# A Greasy Helix Beside a Polar Strand: How a Nanobody Meets Its Target

How does one small protein surface satisfy two unlike neighbours at once? On one side of this site, the target's helices show leucines (L40, L43, L47) interleaved with charged and polar residues (K39, K42, D46, Y35). On the other, a strand from H90 to T95 offers its backbone for pairing, with the acidic E93 in its middle. A binder needs greasy cover for the first and hydrogen bonds and matched charge for the second.

The target is a DUF2262 domain-containing protein from Fusobacterium, and the binder is a nanobody. Nothing here was measured: structures and outcomes alike are computed. Numbering simply runs along each chain, so the binder's numbers follow no antibody scheme.

Target sequence: MEKLEEIHKEILNRNMDILKDFSLLYCLIEKVKDYTTHKLLKLKNDLWLEEDEKEVTKKDFKDRMKFTGFYVFSESANFYFDDSNLFLGHTIEVTVN

Starting binder: EVQLAESGGGLVEPGGSLRLSCAASGRTSDILAMGWGRQAPGKQRELVATIFFGGIKMYVDSVKGRFTISRDNAKNTVYLQMNSLKPEDTAVYYCNAVYQYRRGQLPTSWGQGTQVTVSS

Predicted starting complex, target first:
Amino acid sequence: MEKLEEIHKEILNRNMDILKDFSLLYCLIEKVKDYTTHKLLKLKNDLWLEEDEKEVTKKDFKDRMKFTGFYVFSESANFYFDDSNLFLGHTIEVTVN
Amino acid sequence: EVQLAESGGGLVEPGGSLRLSCAASGRTSDILAMGWGRQAPGKQRELVATIFFGGIKMYVDSVKGRFTISRDNAKNTVYLQMNSLKPEDTAVYYCNAVYQYRRGQLPTSWGQGTQVTVSS
Repeated sequence: MEKLEEIHKEILNRNMDILKDFSLLYCLIEKVKDYTTHKLLKLKNDLWLEEDEKEVTKKDFKDRMKFTGFYVFSESANFYFDDSNLFLGHTIEVTVN
Repeated sequence: EVQLAESGGGLVEPGGSLRLSCAASGRTSDILAMGWGRQAPGKQRELVATIFFGGIKMYVDSVKGRFTISRDNAKNTVYLQMNSLKPEDTAVYYCNAVYQYRRGQLPTSWGQGTQVTVSS
């Protein structure tokens, strides 16, 4: 399931204001978090741990991604997350095409 | 065995813009992510922006909304568009590449750096 492509299709194929359907927005946010965790968890644990930091679990990684907003374009959407210091104070931007 | 070549640095006034480029050559097929770090005088190097070759981007909070990282897949080149530059952005900017290894460890490499100076 890949997942960003499906999310993009749902945004484009629905004639709806996504802010009016919070159930759909919640599902899309969770799918984006799952995708991001799948791509970045190993990199975090292999390369981006602080000196005394323990390995981050899949659940912990997902929970620390705090949704802060999104923006929809004609052919894509961007989802934004605060990293809760997973990467030392970065904003995570995930583009869905 | 991957070489990284940065370009695009220079002197610019506050509020100005610069576009940095980084071309990767050599064994580029295993690159997982590319990005930029910077080191200002007397400070440690900090990661500024990273683009993962699955569409995820990360930006340090101090540059979000001002800097945009992008990639040209055909040329193994990443760009950093830097807008609304501030004196605090003055640093040597280094290109970075992260590789996926067969043993499950992710090595990284860094370029030689390009100077960005923001001065009134």

In the starting model, the binder's CDR2 lies along the target's strand. Binder residues K57 and Y59 pair backbone to backbone with E93 and T91, while I56 leans into the helix around Y35 and L40. Each variant below changes the current lead, meaning the best design so far.

## CDR2, between helix and strand

Binder residue G55 sits at the CDR2 turn, just grazing E93, V94 and T95; M58, further along, rests on F87, H90 and I92. Which label suits G to D at position 55 with M to L at position 58: beneficial, detrimental or neutral? Beneficial, by prediction, and the pair enters the current lead. D55 now hydrogen-bonds to Y35, touches L4 and pairs its backbone with T95, while L58 keeps its neighbours and adds W48. G54's backbone bond to Y35 and K57's salt bridge with E93 disappear. Perhaps D55 helps by offering a polar side chain where glycine has none, but the two substitutions are not separated.

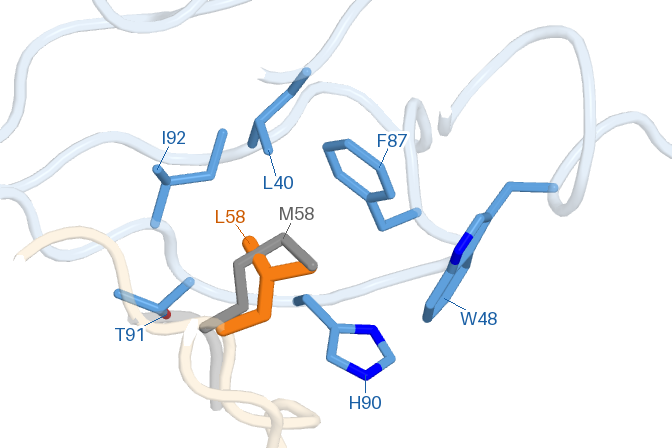
M to L at position 58, with the old side chain in gray, the new one in orange and target residues, including W48, F87, H90 and I92, in blue. The close-ups each come from a single predicted structure, whose polar contacts are dashed; the text goes by what most predictions agree on, which may be fewer bonds.

How would you rate D to L at position 55 with I to F at position 56, as a modification to the binder's binding? Harmful, most likely, and by a large margin; the lead stands. L55 keeps its backbone pairing with T95 but loses the side-chain contacts with Y35 and L4. F56 touches the same target residues as I56 did, and K57 even regains its salt bridge with E93. A likely reason is that leucine cannot hydrogen-bond to Y35, though the bulkier F56 may share the blame.

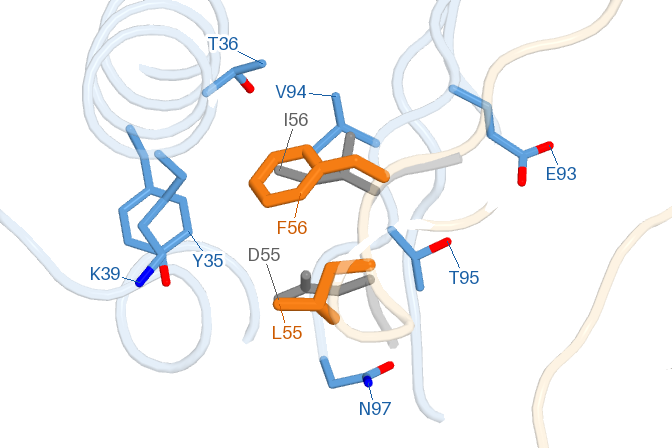
D to L at position 55 and I to F at position 56, near target residues Y35, K39, V94 and T95.

K57 lies beside the target's E93, backbone paired to backbone. What binding outcome should we expect from K to R at position 57? Improved binding, the model predicts, and R57 joins the current lead. The backbone pairing stays, and the side chain now forms a salt bridge with E93 and a hydrogen bond to T95, although D55 gives up its touch on L4. Arginine keeps lysine's positive charge and has more groups for hydrogen bonding, which probably explains the gain. Here a single substitution earns the credit.

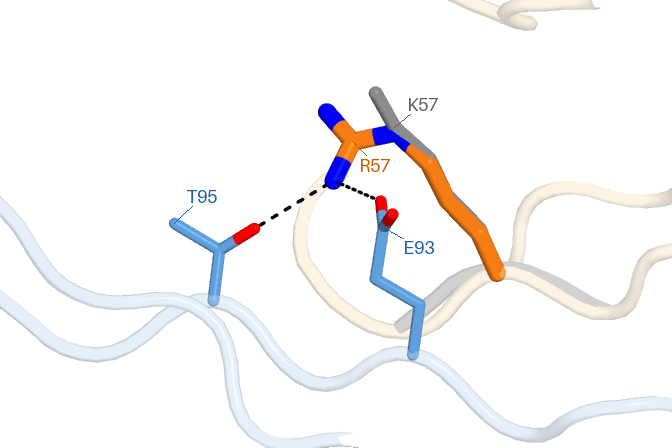
K to R at position 57, beside target residues E93 and T95.

Does I to L at position 56, together with R to E at position 57, improve binding to the target? No, the prediction is that it makes binding far worse, so the lead is kept. I56 had been nestled against Y35, T36, K39 and L40, and R57 had been bonded to E93 and T95. The variant's modelled placement is too uncertain to read new contacts from. One plausible cause is E57, which would set a negative charge beside the negative E93; the share due to L56 is unknown.

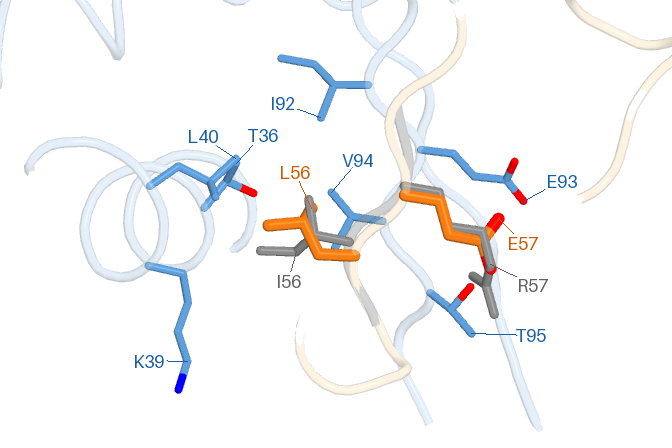
I to L at position 56 and R to E at position 57, near target residues K39, L40, E93 and T95.

T50 has no lasting contact with the target, while L58 covers F87, H90 and I92. If the variant with T to R at position 50 and L to W at position 58 were made, would it lose grip on the target? Yes, its grip would be expected to loosen greatly, and the lead does not change. Again no trustworthy placement emerges. Tryptophan is much larger than leucine and may not fit this patch, but R50 came along with it, so the fault cannot be assigned.

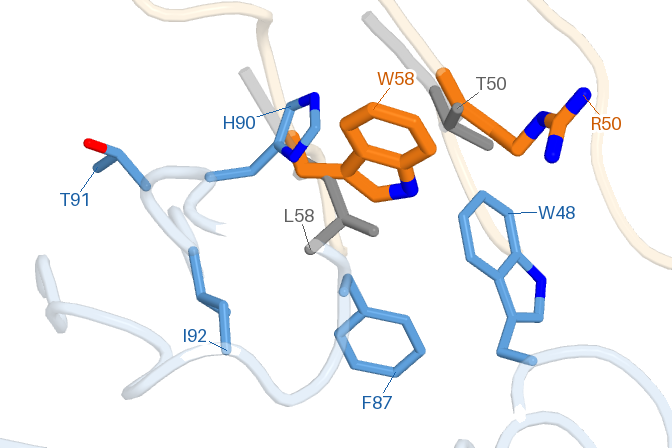
T to R at position 50 and L to W at position 58, near target residues W48, F87, H90 and I92.

Now take I to L at position 56 with L to Y at position 58. Is the pair beneficial, detrimental or neutral? Detrimental, by prediction, and strongly so; the lead remains. The residues being replaced covered the helix at Y35 to L40 and the patch at F87, H90 and I92, and the model finds no reliable arrangement for their successors. Tyrosine, like tryptophan, is bulkier than leucine, which may be the trouble at position 58. The effect of L56 is still not isolated.

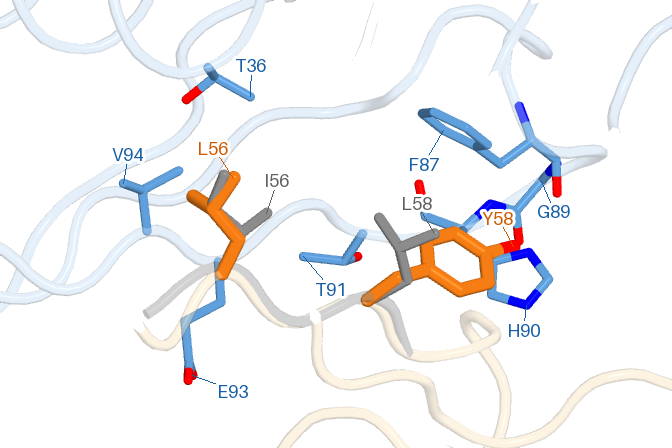
I to L at position 56 and L to Y at position 58, with the variant laid onto the earlier design's pose, near target residues T36, F87, H90 and V94.

What if position 56 changes by itself? How would you rate I to V there? Harmful, most likely, though less drastically than the pairs that included this position; the lead holds. I56 reaches Y35, T36, K39 and L40, whereas V56 touches only L40 and V94. Elsewhere, the binder's L106 picks up L43, which does not make up the difference. Valine is shorter than isoleucine by one carbon, so it probably fills less of the space against the helix.

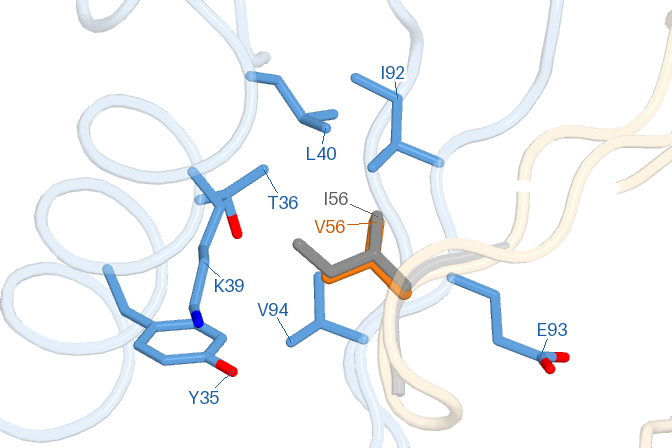
I to V at position 56, near target residues Y35, K39, L40 and V94.

## The CDR3 loop

Q105 and P107 sit in CDR3, and neither holds a steady contact with the target. How, then, would you characterise the binding outcome of Q to R at position 105 with P to A at position 107? Improved binding, according to the prediction, and both substitutions are carried forward. Yet R105 and A107 make no steady contact either. The contacts do not explain this gain, and nothing shows which substitution matters.

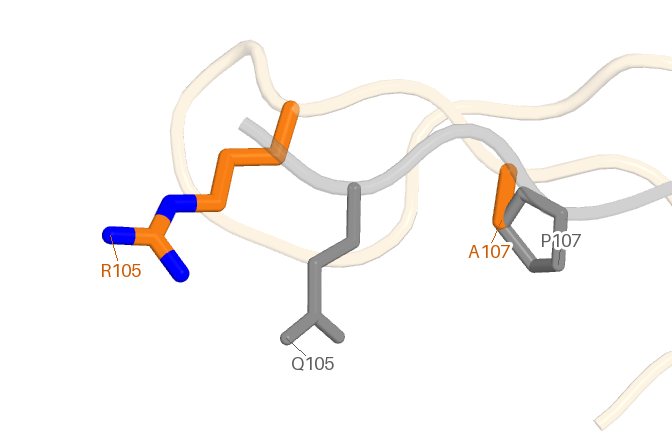
Q to R at position 105 and P to A at position 107, with no target residue close enough to be drawn.

## CDR1 and the heart of CDR2

L32, in CDR1, only grazes the target's L43. Does L to Y at position 32, made together with L to N at position 58, improve binding? No, binding is predicted to become far worse, and the lead is unchanged. Y32 does settle more firmly against L43, but N58 keeps only H90, giving up F87 and I92. Asparagine is polar and poorly suited to greasy neighbours, a likely reason for the loss, though Y32 cannot be cleared.

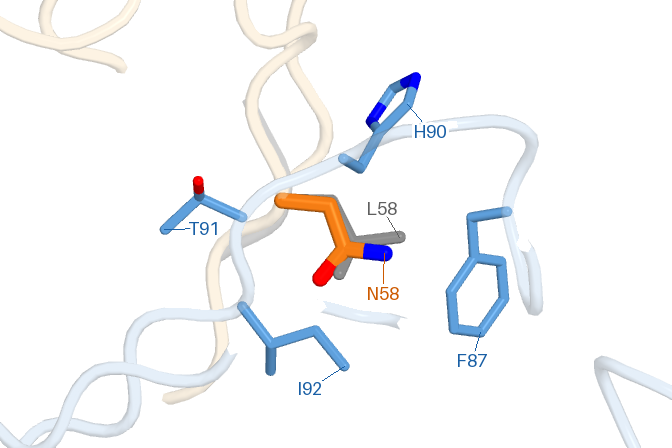
L to N at position 58, near target residues F87, H90 and I92.

Suppose position 58 takes threonine instead, L to T, with nothing else altered. Would the variant lose grip on the target? No, its grip is predicted to stay about the same, so the lead keeps L58. T58 still touches F87, H90 and I92, and the backbone of V60 gains a hydrogen bond to H90. Threonine is smaller than leucine and partly polar, but it keeps a methyl group, which may be enough for this patch.

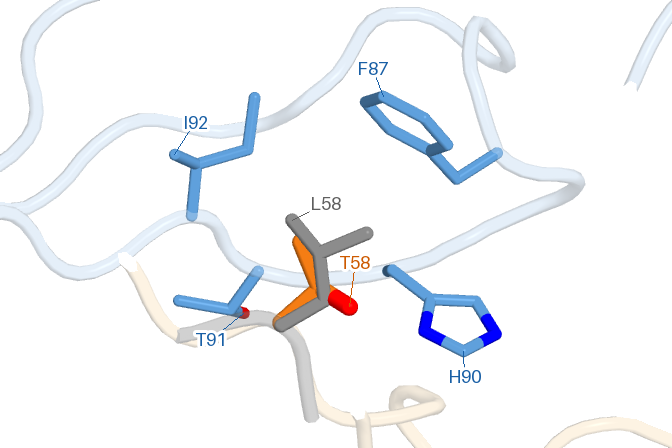
L to T at position 58, near target residues F87, H90, T91 and I92.

A33 lies in CDR1 without steady target contact; D55 hydrogen-bonds to Y35 and pairs its backbone with T95. Which label fits A to G at position 33 with D to N at position 55: beneficial, detrimental or neutral? Beneficial, the model suggests, and both join the current lead. N55 keeps those bonds, and its side chain adds a hydrogen bond to the backbone of T95. L106 also reaches K42, while G33 touches nothing steadily. Asparagine matches aspartate in size but carries no charge, which may suit this spot better; any contribution from G33 remains open.

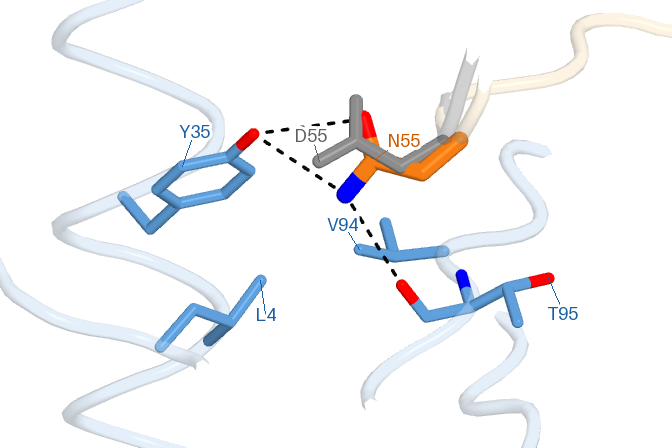
D to N at position 55, near target residues L4, Y35, V94 and T95.

What rating would you give N to Y at position 55 combined with R to H at position 57? Harmful, most likely, with a large predicted loss, so the lead is retained. Y55 still bonds to Y35 and gains L4, but its side chain no longer bonds to T95's backbone. H57 hydrogen-bonds to E93 without the salt bridge, and loses T95. I56 also lets go of Y35. Histidine is mostly uncharged at neutral pH, so it is probably a weaker partner for E93, but the two substitutions are tangled together.

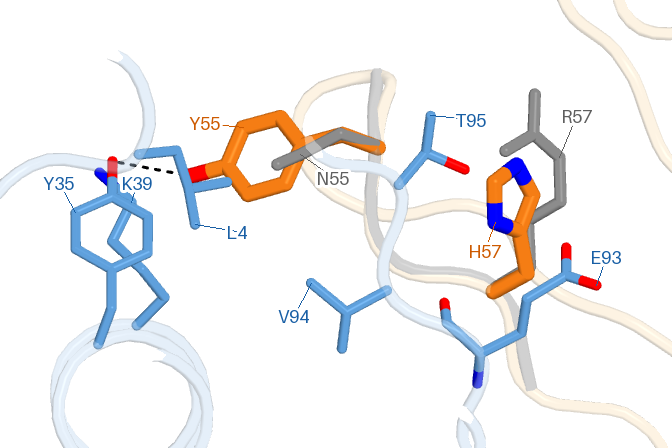
N to Y at position 55 and R to H at position 57, near target residues Y35, K39, E93 and T95.

## Where CDR3 and CDR2 face the helix

G104, in CDR3, just brushes the target's K42. What would G to A at position 104 do to binding? Unchanged binding, by prediction, or close to it, and the lead keeps its glycine. A104 brushes K42 just as lightly. The substitution adds only a methyl group, apparently too little to matter here.

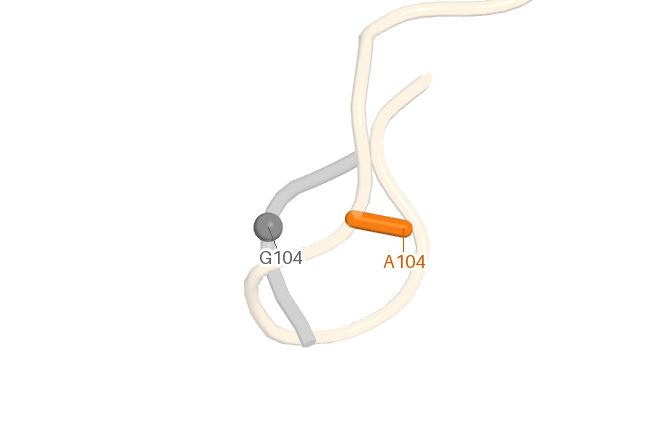
G to A at position 104, with no target residue close enough to be drawn.

F52, in CDR2, lies over L40, L43 and W48. Does F to D at position 52, paired with G to F at position 104, improve binding to the target? No, it is predicted to make binding far worse, and the lead stays put. D52 merely skims K39. F104's backbone bonds to K42, and N55, I56 and V98 find new neighbours, but F53 loses K39 and L43, and N55 slips off Y35. A small, charged aspartate is a poor replacement for a greasy ring over leucines, the likeliest reason, though F104 may contribute.

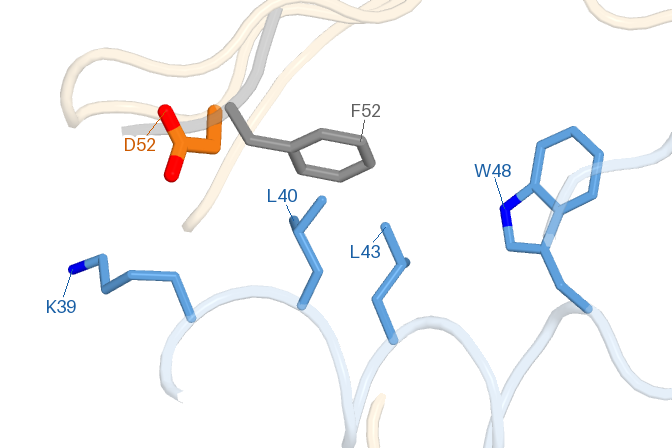
F to D at position 52, near target residues K39, L40, L43 and W48.

If the variant with R to Y at position 57 and L to D at position 58 were made, would its grip on the target loosen? Yes, and severely, the prediction says; the lead survives. The whole binder shifts on the target. Y57 is left with a backbone hydrogen bond to K31, D58 forms a salt bridge with that same lysine, and L47's backbone bond to H90 is gone. A charged aspartate probably has little reason to stay on the greasy patch that L58 covers, but the loss of R57 counts too.

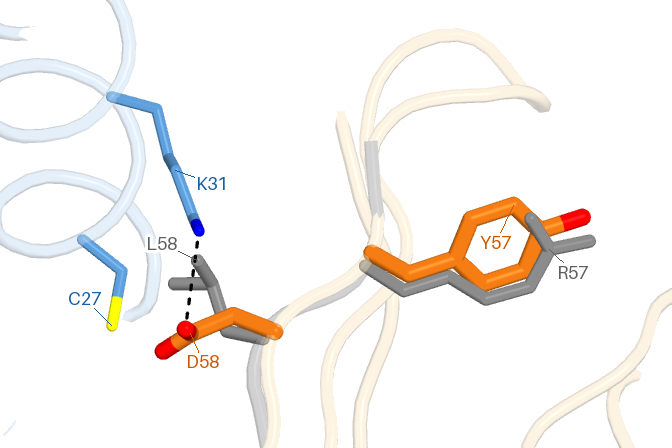
R to Y at position 57 and L to D at position 58, with the old binder laid onto the new pose, near target residues C27 and K31.

F53 sits next to F52 in CDR2 and touches K39 and L43. Is F to N at position 53 beneficial, detrimental or neutral? Detrimental, by prediction, to a plain rather than drastic degree, so F53 remains in the lead. N53 gains a hydrogen bond to Y35 and keeps K39, but it leaves L43, and R57's salt bridge with E93 vanishes. Polar asparagine presumably covers a leucine less well than an aromatic ring does.

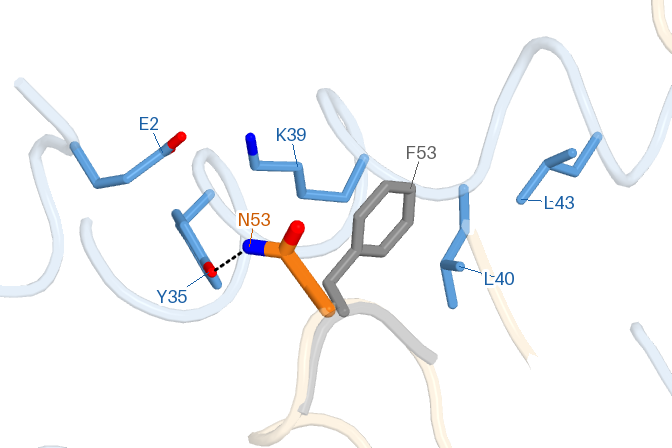
F to N at position 53, near target residues Y35, K39, L40 and L43.

Finally, how would you rate R to T at position 57 with G to N at position 104? Harmful, most likely, and plainly so; the lead is not replaced. T57 keeps the backbone pairing with E93 but loses the salt bridge and the bond to T95. N104 brushes K42 as lightly as glycine did. Threonine has no charge to offer E93, the probable reason, although N104 was not tried alone.

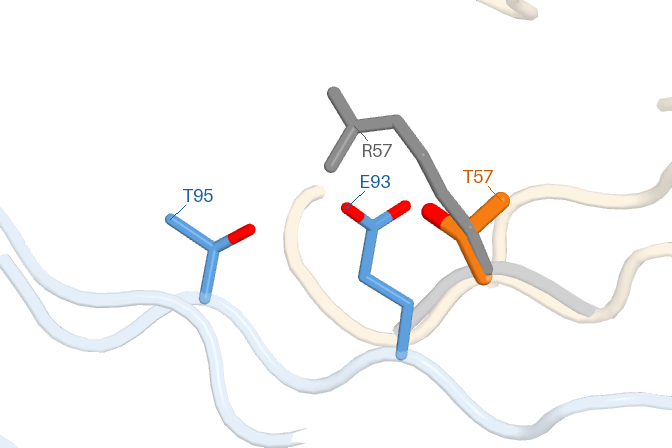
R to T at position 57, near target residues E93 and T95.

The overall best is therefore the lead that carries G33, N55, R57, L58, R105 and A107, predicted to bind far better than the starting design.

Final binder: EVQLAESGGGLVEPGGSLRLSCAASGRTSDILGMGWGRQAPGKQRELVATIFFGNIRLYVDSVKGRFTISRDNAKNTVYLQMNSLKPEDTAVYYCNAVYQYRRGRLATSWGQGTQVTVSS

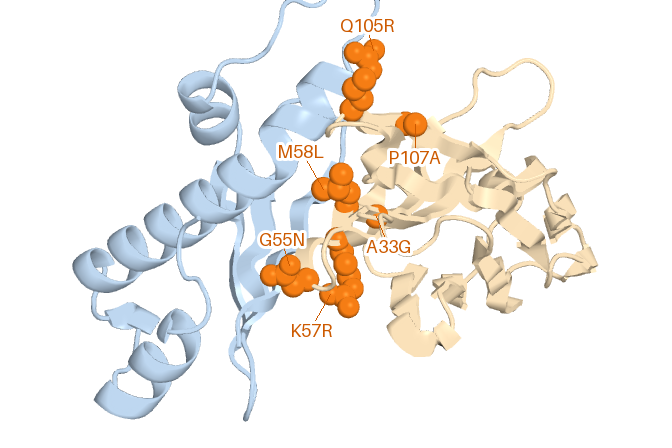
The whole final complex, with the target in pale blue, the binder in pale orange and the side chains that differ from the start as orange spheres.

## What this target wants from a binder

The predictions favor a CDR2 that serves helix and strand together. Facing E93, position 57 wants a long, positively charged side chain: arginine beats lysine in a clean comparison, and glutamate, histidine, tyrosine and threonine all fall behind, though always in company. At position 55, a compact polar residue that bonds to Y35 and T95 is favored, asparagine apparently over aspartate; leucine and tyrosine appear only in losing pairs.

Against the helix, position 56 favors isoleucine. Valine alone is worse, while leucine and phenylalanine fail only alongside other substitutions. Position 53 prefers phenylalanine to asparagine, and position 52 seems to need its greasy ring over L40, L43 and W48. Position 58 wants a modest side chain that can cover F87, H90 and I92: leucine and threonine serve about equally, whereas tryptophan, tyrosine, asparagine and aspartate all sit in losing pairs.

What is best avoided, then? The predictions speak against negative charge facing E93 or the greasy patches, and against bulky rings at position 58. Position 104 tolerates alanine. The gain from R105 with A107 is worth keeping, but its cause remains unknown.